The target was a MarR family protein: MSLISHWNTRMDAARAGTEFVDIRPADMRVFGNLRGRSVRLSAIHKEMSFSRQAAQQAVDRLVKHGMLEVTLDPNSKRDKLVSITEKGHRWRSIAADQIRQIETEIADVIGDDAKEELRSALTSLLQATQK

The starting antibody Fv, with heavy (HC) and light (LC) chains each numbered sequentially, was: VH: QVQLQQSGADLVRPGASVKLSCTASGFDIIKYKMHWVKQRPEQGLEWIGRIVAFYGAIKYAPKFQDKATLTADTSSNTAYLQLSSLTSEDTAVYYCGRGPAPDSWGQGTTLTVSS VL: DIVMTQSQKLMSTSVGDRVSITCKASQIVDSRVAWYQQKPGQSPKPLIYLASHRYTGVPDRFTGSGSGTDFTLTINNVQSDDLADYFCLQYRTTPWTFGAGTKLELK

Modelled complex:
């Protein structure tokens, strides 16, 4: 099992015993990629390399679970604005806590200095891919 | 069904060591943190430590650092708590738990250290 | 170590009452507090995590509140099944530490 695969399962495990337990892991990854912002439905399928139908289905399931809400974009006849609900923000707080716990575990293995160097390097790499 | 099945009650002599087990069903321990907690009637609940089996990351409460050893066997889906140099202060009920904070608990193992 | 203080060791109540059990941390623990219920001879039962979030299956009459250092578990409309020991756990800073508990009994 790779580190990334393990960390994904740790994020999935954070849903156990919570109101989020029945949400599909793949839909939760779509939710996470919104990064707490309101986005157009059309932007979701392009940014995540999803078909329009797959993006719509993921958003529809997340709406059914109370994680997202959809409104018409006031500037577009066909586009929809996808926003995060209060329930969705509750999940974001749980996810942040799990990430913090994983960071503490990493520091237990490699030390605080090496963990901070790793975080800085990954942050720099991520910022480069966004531009 | 998520379940943590702990080993049965144990009666041991002072100075000995004991290894308590906690076998999970309904989930894989490699995907979770596993915790151990000691309970005595007048002392309450004490967190012993936790193990993340995937990378072998172990953290002990300082009070237990020279007393307890946490291990895990992912092939048998079992976490272990070993207690060494037993004294009457080690007489307690021991629980295992899983999760970021414990969200499922085993039934507890009563350990009695007789003098 | 962070000390979690539950100032009321014993609380007497009646069915239907509203009860508030407090827990105070000696240092800031943000919202990383959980609450547990325990009945004699049983393992702890999880109620609340992250100060205010109920675990699945926990009735709405249990609510958690607070942040920083001051935390409260409130039980509305107490039922006879709620008579138990209640304790908090901080899980922000190792070693993780529990409060000494508050026993809720019928009066």
């Amino acid at each position: 099992m790779s580190l990334i695969s393990h960390w994904n399962t740790r994020m999935d495990a954070a849903r156990a015993g919570t109101e989020f337990v029945d949400i599909r892991p793949a839909d939760m990854r779509v939710f996470g990629n919104l990064r707490g912002r309101s986005v157009r439905l059309s932007a979701i399928h392009k940014e995540m390399s999803f078909s329009r139908q797959a993006a719509q289905q993921a958003v529809d399931r997340l709406v059914k679970h109370g994680m997202l809400e959809v409104t018409l974009d006031p500037n577009s006849k066909r586009d929809k604005l996808v926003s995060i609900t209060e329930k969705g923000h509750r999940w974001r707080s749980i996810a942040a806590d799990q990430i913090r716990q994983i960071e503490t575990e990493i520091a237990d293995v490699i030390g605080d200095d090496a963990k901070e160097e790793l975080r800085s390097a990954l942050t720099s790499l991520l910022q480069a891919t966004q531009k | 069904q998520v379940q943590l099945q702990q080993s049965g009650a144990d009666l041991v002599r002072p100075g000995a060591s004991v290894k308590l087990s906690c076998t999970a069903s309904g989930f894989d321990i490699i995907k979770y943190k596993m915790h151990w907690v000691k309970q005595r009637p007048e002392q309450g609940l004490e967190w012993i430590g936790r193990i993340v089996a995937f990378y072998g990351a172990i953290k002990y409460a300082p009070k237990f650092q020279d007393k307890a050893t946490l291990t895990a066997d992912t092939s048998s889906n079992t976490a272990y708590l070993q207690l060494s140099s037993l004294t009457s202060e080690d007489t307690a009920v021991y629980y295992c738990g899983r999760g970021p904070a414990p969200d499922s608990w085993g039934q507890g193992t009563t350990l009695t250290v007789s003098s | 170590d962070i000390v979690m203080t539950q100032s009321q060791k014993l609380m007497s109540t009646s069915v239907g009452d509203r009860v508030s059990i407090t827990c105070k941390a000696s240092q800031i623990v943000d919202s990383r507090v959980a609450w547990y219920q325990q009945k004699p001879g049983q393992s702890p039962k999880p109620l609340i995590y992250l100060a205010s979030h109920r675990y699945t299956g926990v009735p709405d009459r249990f609510t958690g509140s607070g942040s920083g250092t001051d935390f409260t578990l409130t039980i509305n409309n107490v039922q006879s099944d709620d008579l138990a020991d209640y304790f908090c756990l901080q899980y922000r800073t190792t070693p993780w530490t529990f409060g000494a508990g508050t026993k809720l009994e019928l009066k």

All structures and binding outcomes here were computed, not measured.

## Design 1: HC 55, HC 98, LC 55

HC Y55→K replaced a tyrosine that lay against target L3, H6, E105 and V109 and hydrogen-bonded to W7 and E105. HC R98→E and LC Y55→H changed residues that grazed target A16 and G17, respectively. The predicted effect was strongly unfavorable for binding. No reliable complex emerged; losing the well-embedded HC ring was a plausible cause, though not an isolated one. The starting design remained the parent.

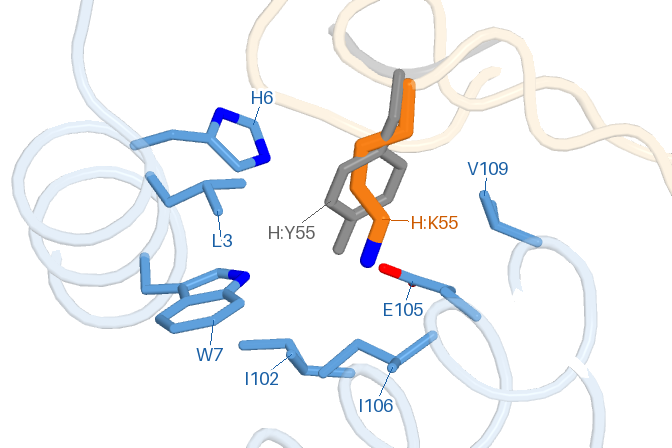
HC Y55→K overlaid on the parent's pose near target L3, H6, W7 and E105, with the old side chain gray, the new one orange and target residues blue. The close-ups each come from a single predicted structure, whose polar contacts are dashed; the text goes by what most predictions agree on, which may be fewer bonds.

## Design 2: HC 52, LC 55, LC 91

HC V52 rested on target E105, LC Y55 brushed G17, and LC Y91 skimmed D97 and Q101. When HC V52→Y, LC Y55→F and LC Y91→N were introduced, the predicted complex was much weaker. The antibody could not be placed with confidence, so crowding by the larger HC 52 side chain was only a possibility.

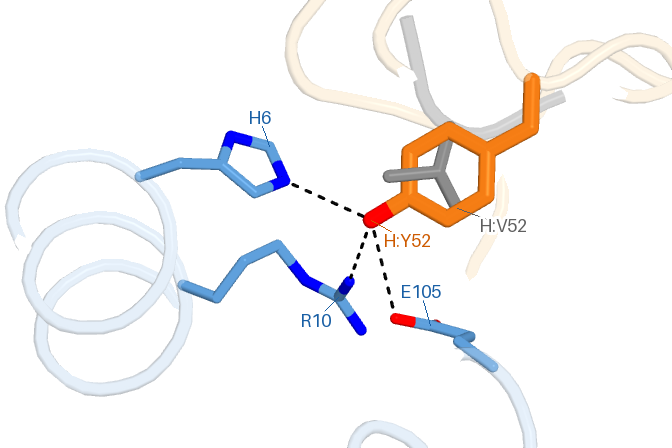
HC V52→Y near target H6, R10 and E105.

## Design 3: LC 53, LC 55

LC H53→Y changed a ring lying against target R90 and I94, and LC Y55→F one that grazed G17. The predicted consequence was preserved binding, and the parent was kept. LC Y53 also reached target S93 and LC F55 still grazed G17, while HC Y55 lost its hydrogen bond to E105. The LC Y55 hydroxyl appeared dispensable, suggesting that the other mutations accounted for design 2.

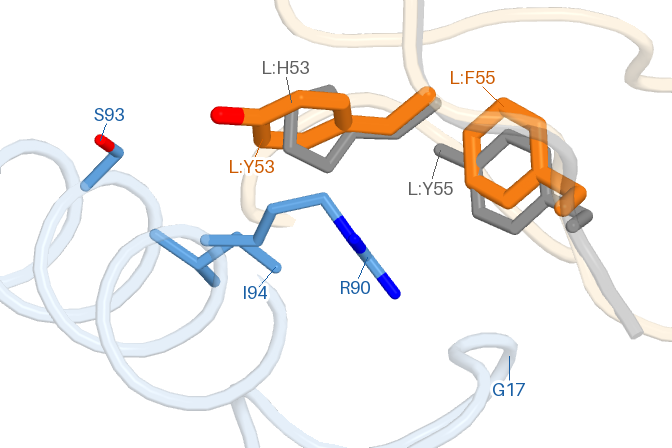
LC H53→Y and LC Y55→F with target G17, R90, S93 and I94.

## Design 4: HC 52, HC 54

HC V52→T altered the valine on target E105, and HC F54→Y the ring against target M1 and H6. The modelled effect on binding was very unfavorable, leaving no trustworthy structure to explain it. Both mutations put a hydroxyl on a nonpolar side chain, and one or both sites may have had little tolerance for polarity.

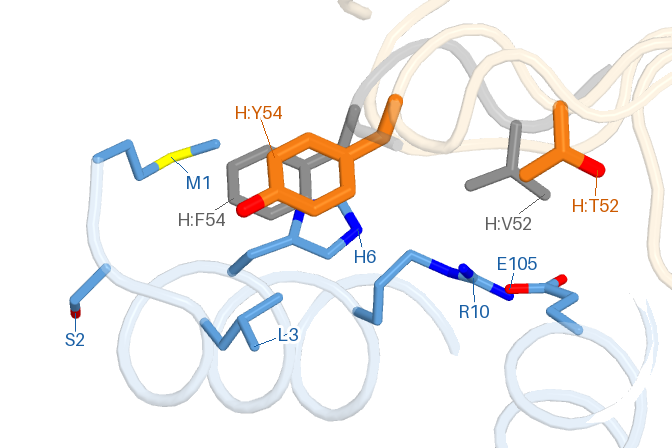
HC F54→Y and HC V52→T near target M1, H6, R10 and E105.

## Design 5: HC 31, LC 32, LC 53

HC K31 lay against target T9, and LC H53 against R90 and I94. LC R32 formed a salt bridge with target D97 but sat close to the positive R100. With HC K31→S, LC R32→Q and LC H53→N, the predicted complex was tighter, and this design became the parent.

LC Q32 hydrogen-bonded to target D97, and LC Y91 gained a backbone hydrogen bond with R100. HC S31 and LC N53 made only light contact, and HC Y55 lost its hydrogen bond to target E105. Glutamine may have relieved charge repulsion while still engaging D97, but the gain belonged to the three mutations together.

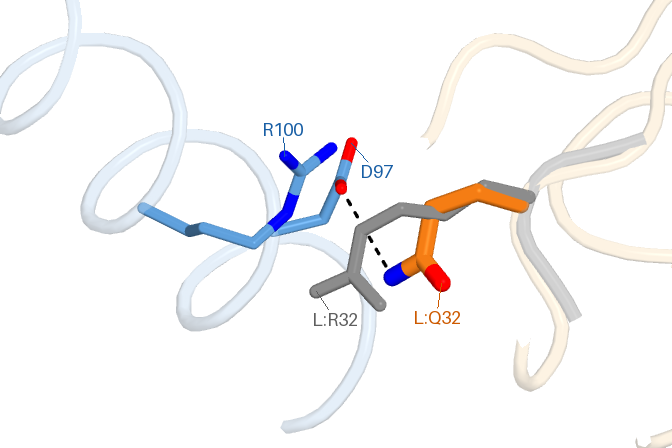
LC R32→Q beside target D97 and R100.

## Design 6: HC 50, LC 91

HC R50→I replaced the salt-bridge partner of target D108, and LC Y91→I changed the residue sharing a backbone hydrogen bond with target R100. The computed consequence was weakened binding. LC I91 kept that bond, but HC I50 had no lasting contact. Despite new hydrogen bonds elsewhere, HC Y55 drew away from target L3 and H6. The missing salt bridge was a likely cost.

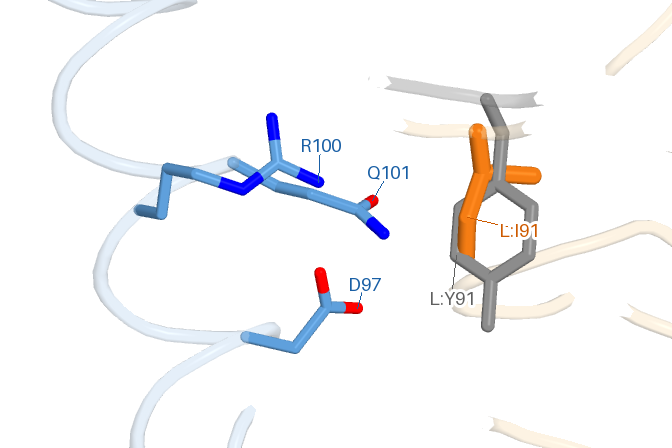
LC Y91→I with target D97, R100 and Q101.

## Design 7: LC 53, LC 55

LC N53→F changed a residue just reaching target R90, and LC Y55→F one now resting on G17. The effect was predicted to be unfavorable for binding. LC F53 settled against target R90 and I94, but LC F55 only brushed G17. HC K33 also lost packing against target Q101, as did HC Y55 against L3 and H6. Added local contact seemed to come at the expense of fit elsewhere.

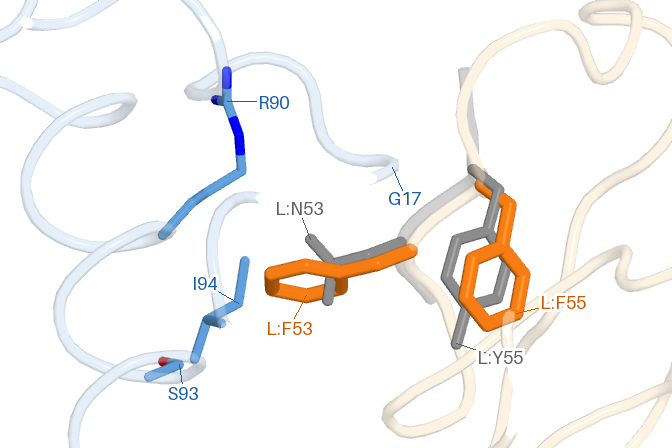
LC N53→F and LC Y55→F near target G17, R90, S93 and I94.

## Design 8: HC 54, HC 100, LC 53

HC F54 covered target M1, L3 and H6, while HC P100 skimmed Q98 and Q101, and LC N53 brushed R90. When HC F54→R, HC P100→H and LC N53→F were introduced, the modelled complex was far weaker. No dependable pose was found. Putting charge at a largely nonpolar contact, or removing a proline that restrained CDR-H3, could each have contributed.

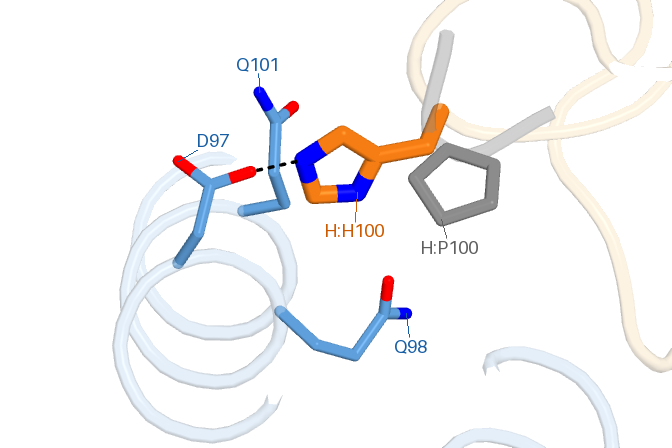
HC P100→H near target D97, Q98 and Q101.

## Design 9: HC 50, HC 55

HC R50→Q changed the arginine paired with target D108. HC Y55→D replaced the tyrosine that nestled among target L3, H6, E105 and V109 and hydrogen-bonded to W7. The predicted consequence was greatly weakened binding, with no credible placement of the antibody. Aspartate probably could not fill the ring's space and may have repelled target E105, while glutamine could not form a salt bridge.

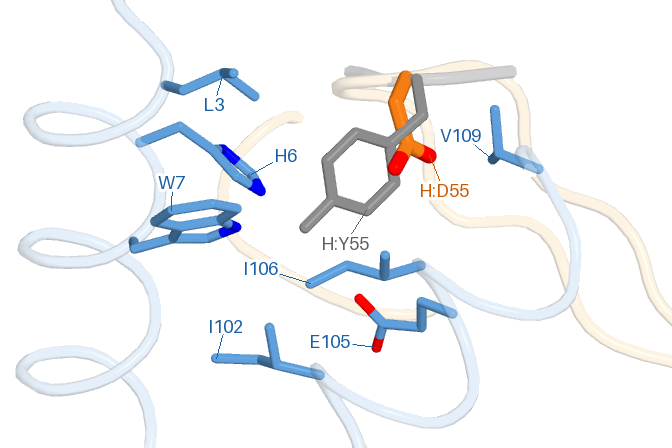
HC Y55→D overlaid on the parent's pose among target L3, H6, W7, E105 and V109.

## Design 10: HC 50, LC 50, LC 96

HC R50→F replaced the partner of target D108, LC L50→F a leucine against I94 and D97, and LC W96→Q a ring against Q101. The computed effect was unfavorable for binding. LC F50 lay on target S93 and I94, but neither HC F50 nor LC Q96 held a stable contact, and LC Y91 lost its backbone bond with R100. HC K59 took over the salt bridge to target D108, apparently without offsetting those losses.

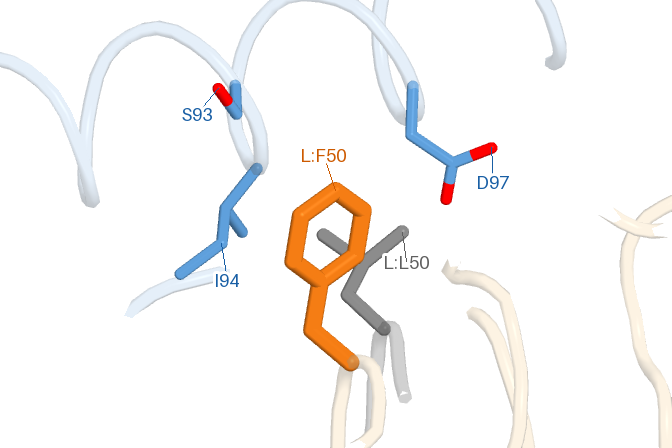
LC L50→F beside target S93, I94 and D97.

## Design 11: HC 33, LC 32

HC K33 lay along target Q101 and E105, hydrogen-bonding to the former, and LC Q32 hydrogen-bonded to D97. With HC K33→L and LC Q32→E, the predicted complex was weaker. HC L33 only grazed target R10 and E105. LC E32 formed a salt bridge with target R100 but sat near the negative D97. This mirrored the original arginine's conflict, and either it or the loss of lysine's polar contact may have hurt.

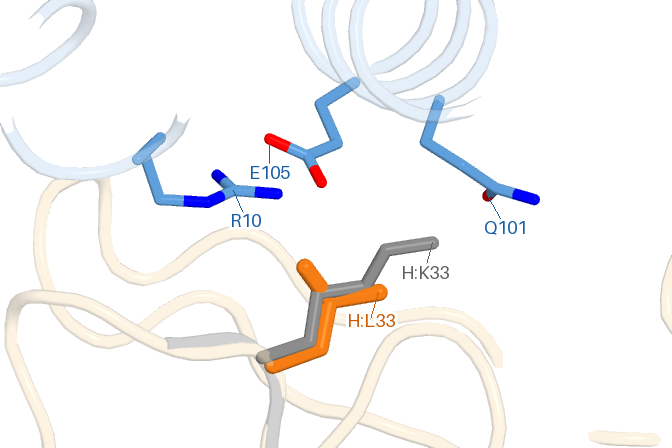
HC K33→L with target R10, Q101 and E105.

## Design 12: HC 59, LC 50

HC K59→R changed a lysine that scarcely reached target D108, and LC L50→F the leucine against I94 and D97. The predicted consequence was strengthened binding, and this design replaced design 5 as the parent.

HC R59 joined HC R50 in salt-bridging target D108, while LC F50 spread across S93, I94 and D97. HC V52 gained contact with target R10, and HC Y55 pressed against W7 and regained its E105 hydrogen bond. Arginine's reach and phenylalanine's broad face may both have helped, but neither was tested alone.

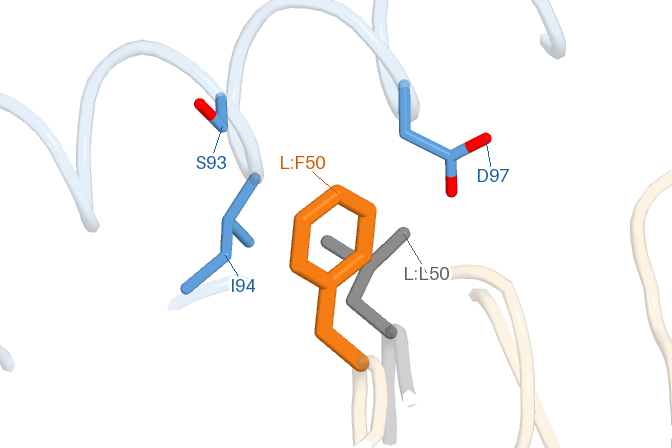
LC L50→F with target S93, I94 and D97.

## Design 13: HC 31, LC 50

HC S31→V changed a serine in light contact with target M1, H6, T9 and R10, and LC F50→K replaced the ring over S93, I94 and D97. The modelled effect was unfavorable for binding. HC V31 rested on target T9, and LC K50 added a hydrogen bond to S93 and a salt bridge to D97. However, LC Q32 and LC N53 lost hydrogen bonds to target D97 and R90, and HC V52 left R10. Lysine may have displaced existing interactions in making its own.

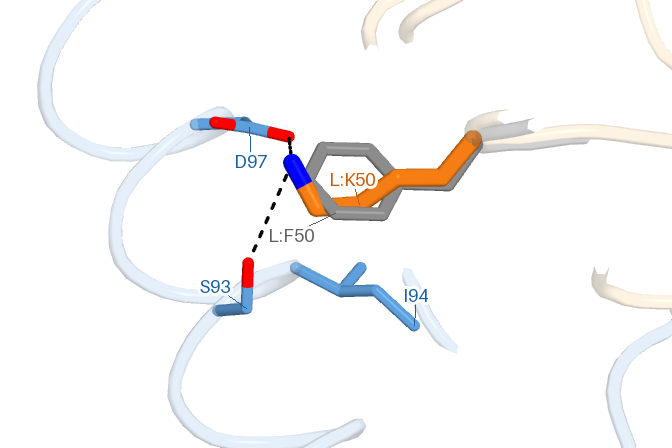
LC F50→K near target S93, I94 and D97.

## Design 14: HC 33, HC 57, LC 32

HC K33 hydrogen-bonded to target Q101 and salt-bridged E105, although close to the positive R10. HC A57 rested on target E105, and LC Q32 hydrogen-bonded to D97. When HC K33→S, HC A57→K and LC Q32→Y were introduced, the predicted complex was much weaker. Its structure was too uncertain to read, but lost polar bonds and crowding were both plausible causes.

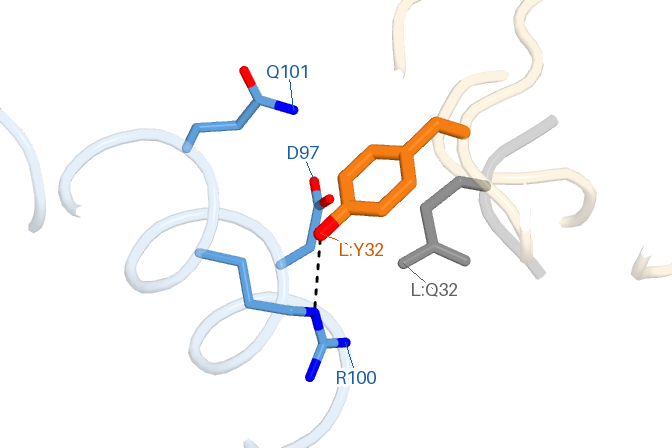
LC Q32→Y near target D97, R100 and Q101.

## What the predictions favored

Design 12 was the best overall, with far better predicted binding than the start. It carried HC K31→S, HC K59→R, LC R32→Q, LC L50→F and LC H53→N.

Its sequence was: VH: QVQLQQSGADLVRPGASVKLSCTASGFDIISYKMHWVKQRPEQGLEWIGRIVAFYGAIRYAPKFQDKATLTADTSSNTAYLQLSSLTSEDTAVYYCGRGPAPDSWGQGTTLTVSS VL: DIVMTQSQKLMSTSVGDRVSITCKASQIVDSQVAWYQQKPGQSPKPLIYFASNRYTGVPDRFTGSGSGTDFTLTINNVQSDDLADYFCLQYRTTPWTFGAGTKLELK

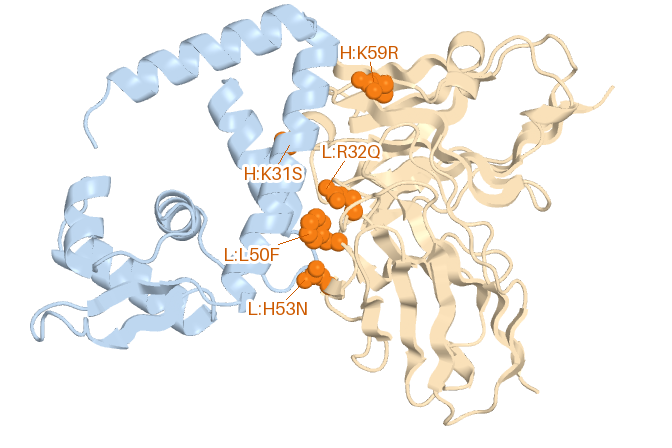
The whole final complex, with the target pale blue, the binder pale orange and side chains that differ from the start as orange spheres.

Because mutations always came in groups, preferences at single positions remained inferences. On the heavy chain, the predictions favored aromatic HC F54 and Y55 over the patch formed by target M1, L3, H6, W7 and V109, with small nonpolar HC V52 and A57 beside E105. They also favored positive side chains facing the nearby acids: HC K33 for target E105, and HC R50 and R59 for D108.

On the light chain, they favored aromatic LC F50 over target S93, I94 and D97, a small polar LC N53 beside R90, and neutral LC Q32 near the opposite charges of D97 and R100. HC P100 and LC W96 against target Q101, HC Y32 on A13, and LC Y49 and T56 along the G17–T18 loop supported the interface.

The predictions argued against charge at HC 54, HC 55, LC 32 or LC 50, added bulk or polarity at HC 52, and removal of HC K33 or R50. They favored new contacts that left the main anchors in place.